Q: How does a binder cover a site where tryptophans, leucines and methionine lie among charged side chains? It has to bury the greasy surface while accommodating the charges. The target is RNA polymerase subunit sigma-24 from Gammaproteobacteria, and the binder is a 79-residue helical minibinder.

Target sequence: MNNTIVLRLMESPLIAGYAGDSSSCERPMSETELIARLQARDRRACAAWVREHHGRLVAVARAIVGDAQAEEVVQEAWIAAFRALTQFEGRSMLSTWLTRIVINAARGRLRVQKRLPTVSLDEDDGSNLPLAERFDGRGHWDHPLAAWTADSPEEMLSREQLADCLKYYLGELPAAQQSALLLRDQTGLEFAEIAEALGTTDGNVRVLVHRARLKLLAVMNRYEEDGEC

Starting binder: PSPTDKYIMAHDKYSRKLKAVGDDPDKQHEVLKAMYRELRVVGKGFGLNAPPLDEIKSLDEVFMMVLDLMIQILLKIIQ

The predicted pose of the binder on its target:
Amino acid sequence: MNNTIVLRLMESPLIAGYAGDSSSCERPMSETELIARLQARDRRACAAWVREHHGRLVAVARAIVGDAQAEEVVQEAWIAAFRALTQFEGRSMLSTWLTRIVINAARGRLRVQKRLPTVSLDEDDGSNLPLAERFDGRGHWDHPLAAWTADSPEEMLSREQLADCLKYYLGELPAAQQSALLLRDQTGLEFAEIAEALGTTDGNVRVLVHRARLKLLAVMNRYEEDGEC
Amino acid sequence: PSPTDKYIMAHDKYSRKLKAVGDDPDKQHEVLKAMYRELRVVGKGFGLNAPPLDEIKSLDEVFMMVLDLMIQILLKIIQ
Repeated sequence: MNNTIVLRLMESPLIAGYAGDSSSCERPMSETELIARLQARDRRACAAWVREHHGRLVAVARAIVGDAQAEEVVQEAWIAAFRALTQFEGRSMLSTWLTRIVINAARGRLRVQKRLPTVSLDEDDGSNLPLAERFDGRGHWDHPLAAWTADSPEEMLSREQLADCLKYYLGELPAAQQSALLLRDQTGLEFAEIAEALGTTDGNVRVLVHRARLKLLAVMNRYEEDGEC
Repeated sequence: PSPTDKYIMAHDKYSRKLKAVGDDPDKQHEVLKAMYRELRVVGKGFGLNAPPLDEIKSLDEVFMMVLDLMIQILLKIIQ
């Protein structure tokens, strides 16, 4: 995957006409040095930068537009990033700047699809965890430890490995909860940035992430009791 | 034992302790602080570097720190 996208980008007119093939640098570059090489279209620096971040950016795009469009969104974002790179002023970390370009591209894709990017708090995920009792709507928790002792999900699987249990129930999360959790844990984005990406509020993202985490806690508790989920 | 086994053992131990202390917030607070400290060590086996408890934290704050660290470990387990 990453090698394929690197080859496509290195063949692009945005990069292909520039000199500065490969560096034999044996030490880590500073971000200032990296930015300078990227702006000069040093081919090895550009290829390495794409290889380093492409997988993470696909995860970000997938959380917003879904699996089917994620790769195309990230390809568009890379092109936009290389176009805008000559104007990058270093006011933020390069990785943060790049992530914002991906989010903008993904949100642009949603607008073309005429989707309503709304995330609801009253989604029922089938768990035994009462929503209103555990969360006050502004990110405050009334009785945080009651969720710890709540009964496990009612459906049991014959899977005996914890990893398989977690993978299954992560996939069973309502889409909004899954997206919020994965963006938070895969990208390290601030809650406000996730809210913008999902078309919702910071408070809603906090609730969605918390619900997802509590669901996985319940899976872990059942696994401890039965060795199955 | 593997890092995953260490996590399962720690989670089981502290889940039982939390159940045993019931609704006593002072006892809950002490159990959660102990749990966080142990999970921090377990998390190093997964390459995590969670911050130490170097400030006085409320019950709610410690609970959120424990929950956050647990999920980080669980997501490492499925990778």

A: The binder relies mainly on helices 1 and 3. Helix 1 lies against target W148, M220 and E224, while helix 3 reaches target L166, R213 and L217, among others. All structures and binding effects here are predicted by computer rather than measured.

Q: The first trial is H11R. Binder H11, in helix 1, rests against target M220 and hydrogen-bonds to E224. Is this variant a poorer binder than the start?

A: Yes, it is predicted to be poorer, so H11 stays. No reliable bound arrangement emerges, though a long, charged chain may be a poor substitute for a ring beside target M220.

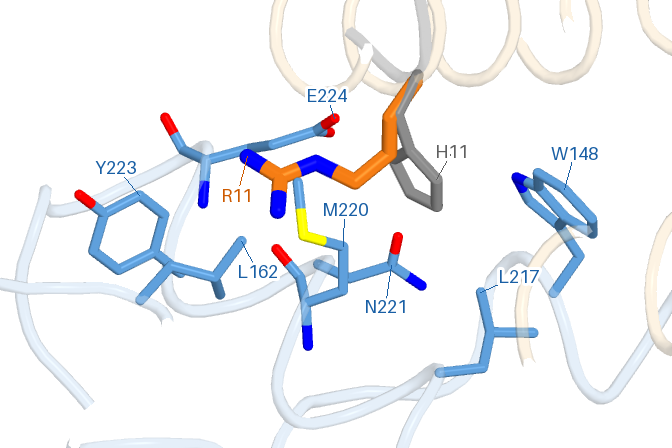
H11R overlaid on the earlier pose near target M220 and E224, with the old side chain gray, the new one orange and target residues blue. Only one of the repeated predictions is pictured each time, with dashes for its possible hydrogen bonds; only those that persist from model to model count as bonds in the text.

Q: Binder L75, in helix 3, only grazes target D185. If the running best acquires L75N, which way would binding move?

A: Sharply downward, by prediction, so L75 stays. The variant cannot be placed with confidence, and that faint contact does not explain so large a loss. Asparagine's low helix propensity may contribute.

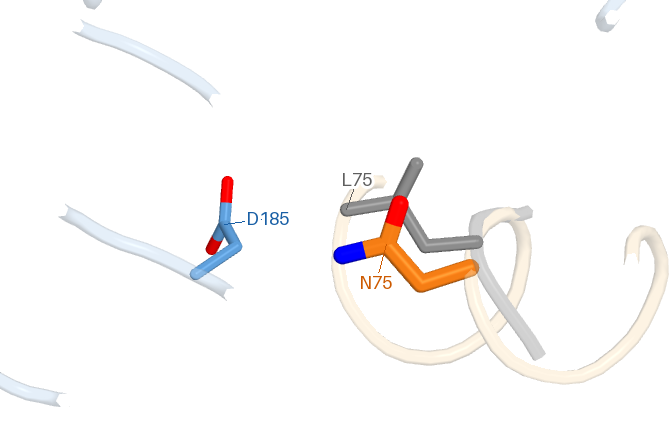
L75N overlaid on the earlier pose beside target D185.

Q: H11Y puts tyrosine in place of the histidine touching target M220 and E224. Does the variant lose affinity?

A: No, predicted affinity is preserved, but without a gain the mutation is not kept. Tyrosine lies against target W148 and M220 and hydrogen-bonds to W148 and N221. One polar ring seems able to replace another.

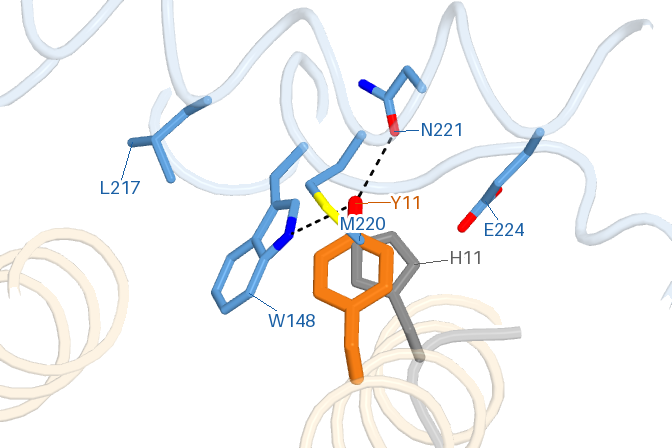
H11Y among target W148, M220, N221 and E224.

Q: Binder I78, at the end of helix 3, sits against target L166 and K167. Is I78L a poorer binder than the running best?

A: Yes, computed binding is weaker, and I78 remains. There is no trustworthy pose to inspect. Since both residues are nonpolar and equal in size, the position of the branch may matter.

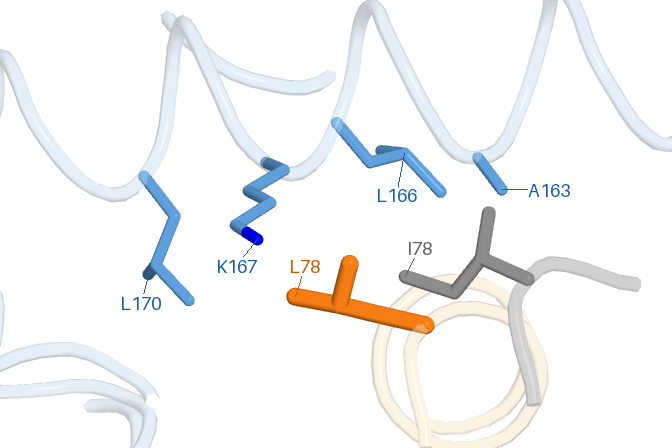
I78L near target A163, L166, K167 and L170.

Q: Binder D12, in helix 1, has a backbone hydrogen bond with target E224, and their negative charges lie close. Where would D12R move binding?

A: Upward, the prediction says, and this becomes the running best. Arginine only brushes target E224, while binder H11 gains a hydrogen bond to target N221 and binder K19 a salt bridge to target E225. Relief of repulsion is the likely cause.

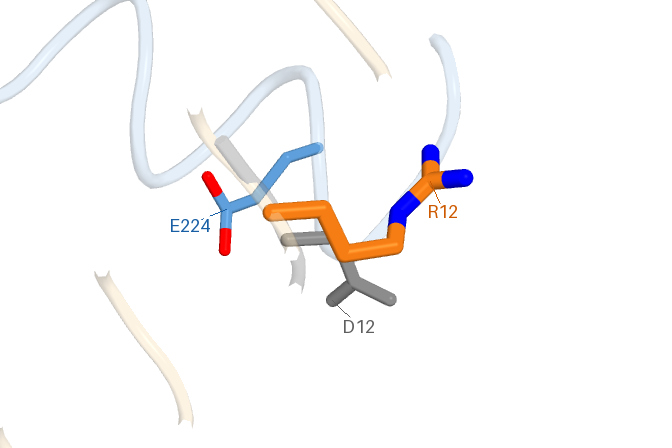
D12R beside target E224.

Q: Binder D68, in helix 3, forms a salt bridge with target R213 and lies near the like-charged target D185. Does D68A lose affinity?

A: No, it gains a great deal of predicted affinity and joins D12R in the running best. Alanine hardly reaches target R213, but binder Q72 now meets target D185, and binder L75 meets target Q186. The aspartate's repulsion apparently costs more than its salt bridge returns, and alanine also suits a helix.

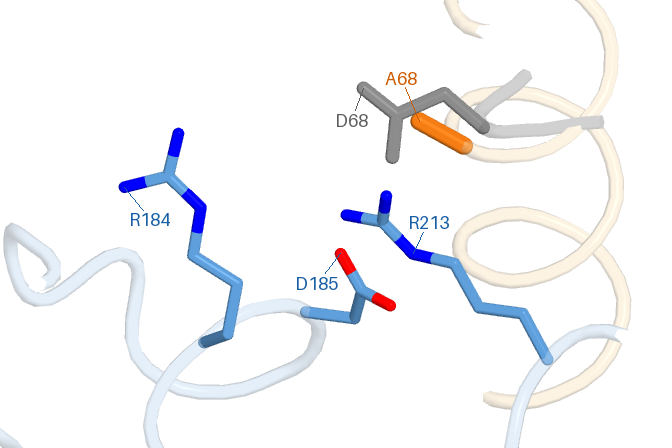
D68A near target R184, D185 and R213.

Q: In this updated design, binder R12 lies against target E224 and forms a salt bridge with it. Is R12K a poorer binder?

A: No, it is modelled as equivalent, and R12 stays. Lysine has just a backbone hydrogen bond with target E224, which suggests that the salt bridge adds little.

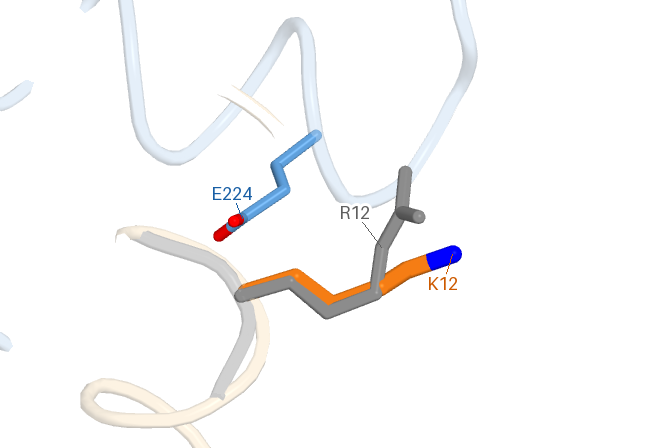
R12K beside target E224.

Q: Binder I71, in helix 3, nestles against target D185, R213 and L216. Supposing the running best acquires I71K, which direction would binding take?

A: A steep fall is predicted, so I71 stays. No dependable pose is found. Although lysine could in principle pair with target D185, it probably pays heavily for burying a charge beside target L216 and R213.

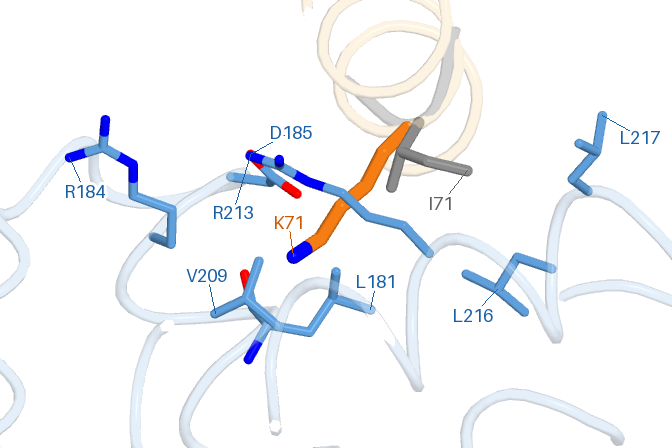
I71K overlaid on the earlier pose among target D185, R213 and L216.

Q: I71W puts a large aromatic group into that same spot by target D185, R213 and L216. Is affinity lost?

A: Yes, predicted affinity drops, and the mutation is set aside. Tryptophan keeps those neighbours, reaches target L166 and hydrogen-bonds to the backbone of target R213. The added contacts do not explain the loss, but the bulky ring may fit with strain.

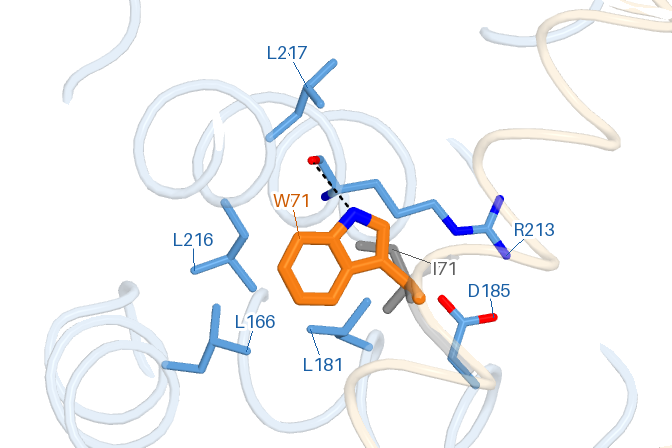
I71W among target L166, D185, R213 and L216.

Q: Binder S15, in helix 1, touches target W148 and hydrogen-bonds to it. Does S15W make a poorer binder?

A: No, the two are computed to be about equal, so S15 remains. Tryptophan lies against target W148 and N221, and its extra surface may offset the lost hydrogen bond.

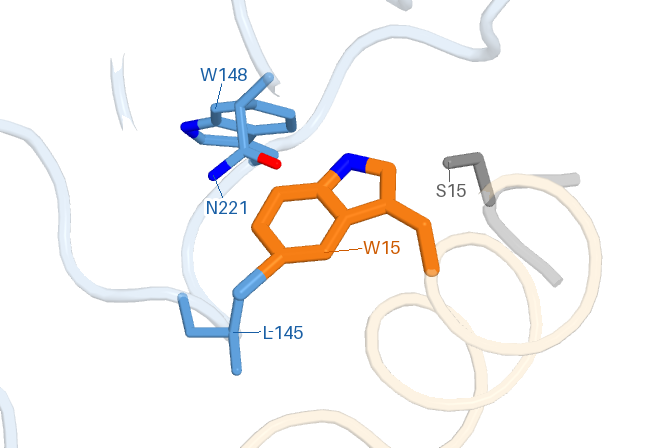
S15W near target L145, W148 and N221.

Q: Binder F63, in helix 3, leans on target loop residues W141 and L145. Which way would binding go with F63L?

A: Probably nowhere, as the prediction stays flat, and F63 is retained. Leucine meets target P144 and W148 instead. Binder L67 gains contact with target W148 and binder I71 with target L217, while binder H11 and R12 lose their polar links to target N221 and E224. These changes may cancel.

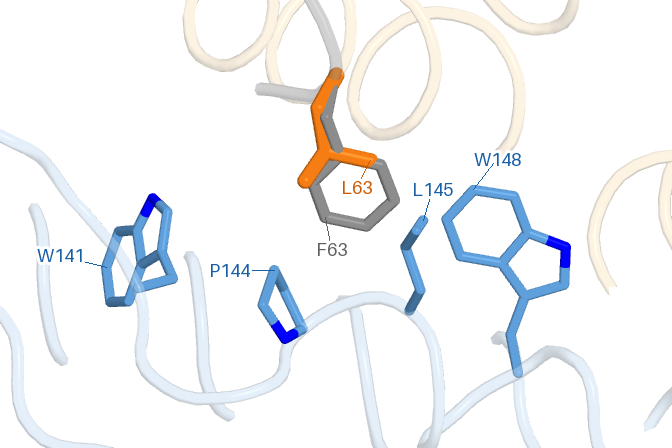
F63L near target W141, P144, L145 and W148.

Q: S15F replaces the serine bonded to target W148 with a wholly nonpolar ring. Does that cost affinity?

A: No, modelled affinity holds, and the running best is unchanged. Phenylalanine contacts target W148, T149 and S152. As with tryptophan, there seems to be room for bulk but little reward for it.

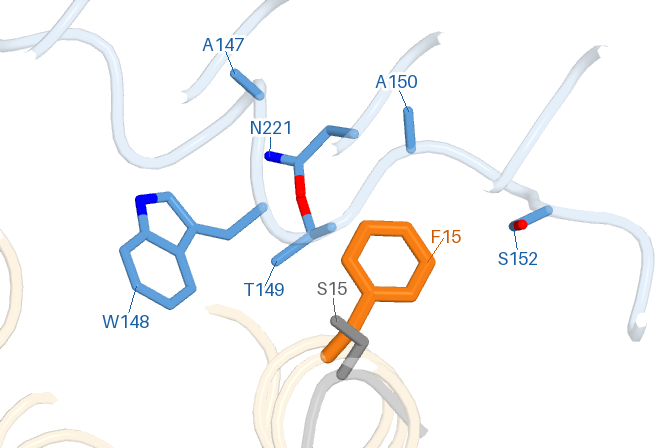
S15F near target W148, T149 and S152.

Q: H11Y comes up again, now alongside D12R and D68A. Here binder H11 touches target W148, M220 and E224 and hydrogen-bonds to N221. Is the variant a poorer binder?

A: No, it is again predicted to be equivalent and is not adopted. Tyrosine keeps those interactions except the one with target W148, and some packing rearranges elsewhere. A ring that can hydrogen-bond appears sufficient in both backgrounds.

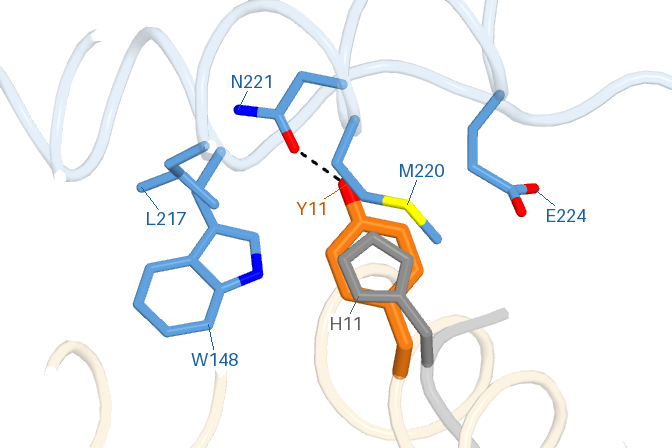
H11Y beside target W148, M220, N221 and E224.

Q: Binder A68 makes only glancing contact with target R213. If the running best takes on A68Q, where would binding move?

A: It is expected to stay level, so A68 remains. Glutamine hydrogen-bonds to target D185 and lies along R213. Since a larger neutral residue does as well, the earlier gain probably comes from removing the negative charge more than from shrinking the side chain.

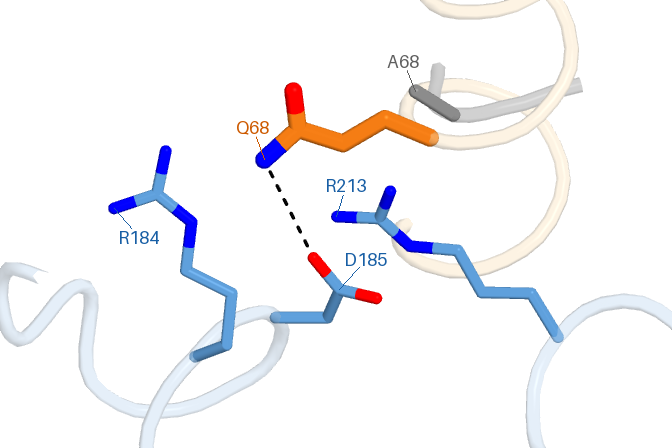
A68Q near target R184, D185 and R213.

Q: R12N swaps the arginine paired with target E224 for a neutral amide. Does the variant lose affinity?

A: No, computed affinity is maintained, and R12 stays. The pose shifts, leaving asparagine just within reach of target M156, while binder D5 and I8 engage target R159 and some other contacts lapse. That complicates the comparison, but arginine, lysine and asparagine all fit the idea that what matters is losing the acid.

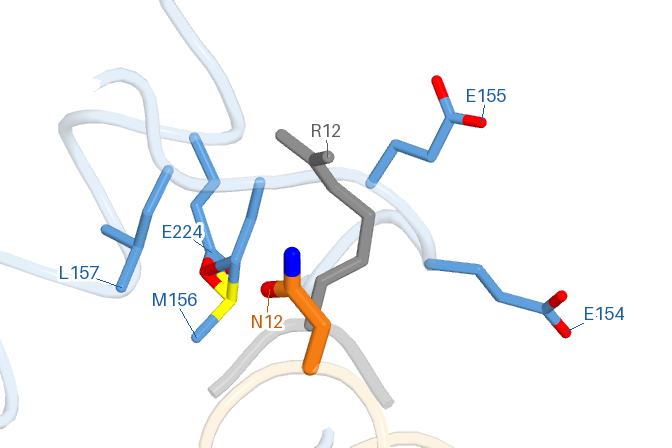
R12N with target M156 and E224.

Q: I71H places a polar ring where isoleucine meets target D185, R213 and L216. Is it a poorer binder than the running best?

A: Yes, far poorer by prediction, so I71 is kept. Its placement on the target is uncertain. With histidine and lysine both faring worse than tryptophan, this position seems to need nonpolar character first and a compact shape second.

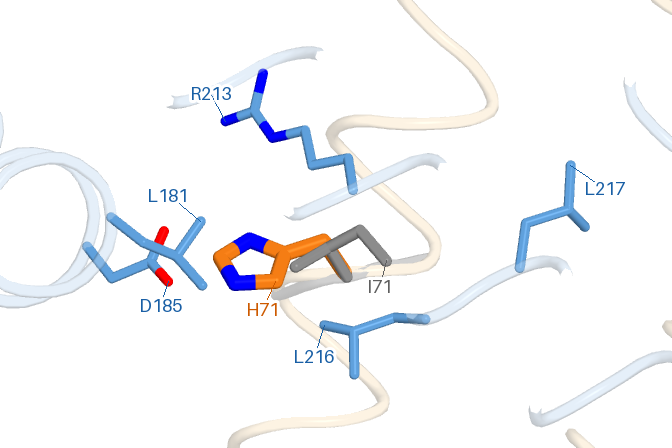
I71H among target L181, D185, R213 and L216.

Q: Which design is best overall?

A: The one carrying D12R and D68A, which is predicted to bind far better than the start and has a confidently modelled interface.

Its sequence is: PSPTDKYIMAHRKYSRKLKAVGDDPDKQHEVLKAMYRELRVVGKGFGLNAPPLDEIKSLDEVFMMVLALMIQILLKIIQ

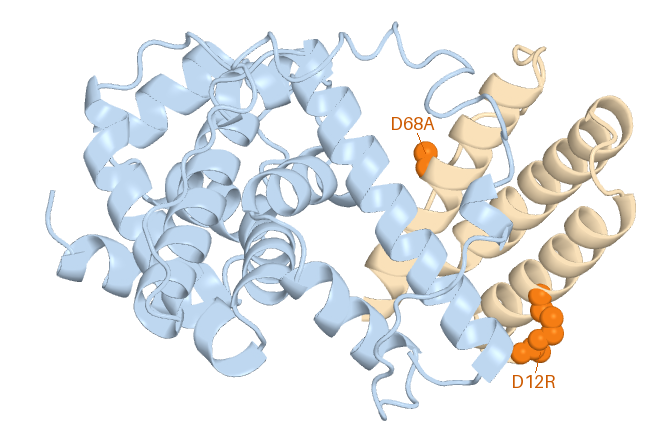
The whole final complex, with the target pale blue, the binder pale orange and the side chains changed by D12R and D68A as orange spheres.

Q: What does this target want from a binder?

A: The predictions favor a nonpolar face on helix 3, with isoleucine at binder positions 71 and 78 and leucine at 75. Binder L67, M70 and L74 extend that face in the model, although no trial changes them. On helix 1, they favor histidine or tyrosine at 11, against target M220. Binder position 15 accepts serine or a large aromatic residue, and 63 accepts phenylalanine or leucine.

They also favor keeping binder acids away from target D185 and E224. Alanine or glutamine serves at binder position 68, and arginine, lysine or asparagine at 12. The choices to avoid, on these predictions, are aspartate at either position, polar or oversized side chains at 71, asparagine at 75, leucine at 78 and arginine at 11.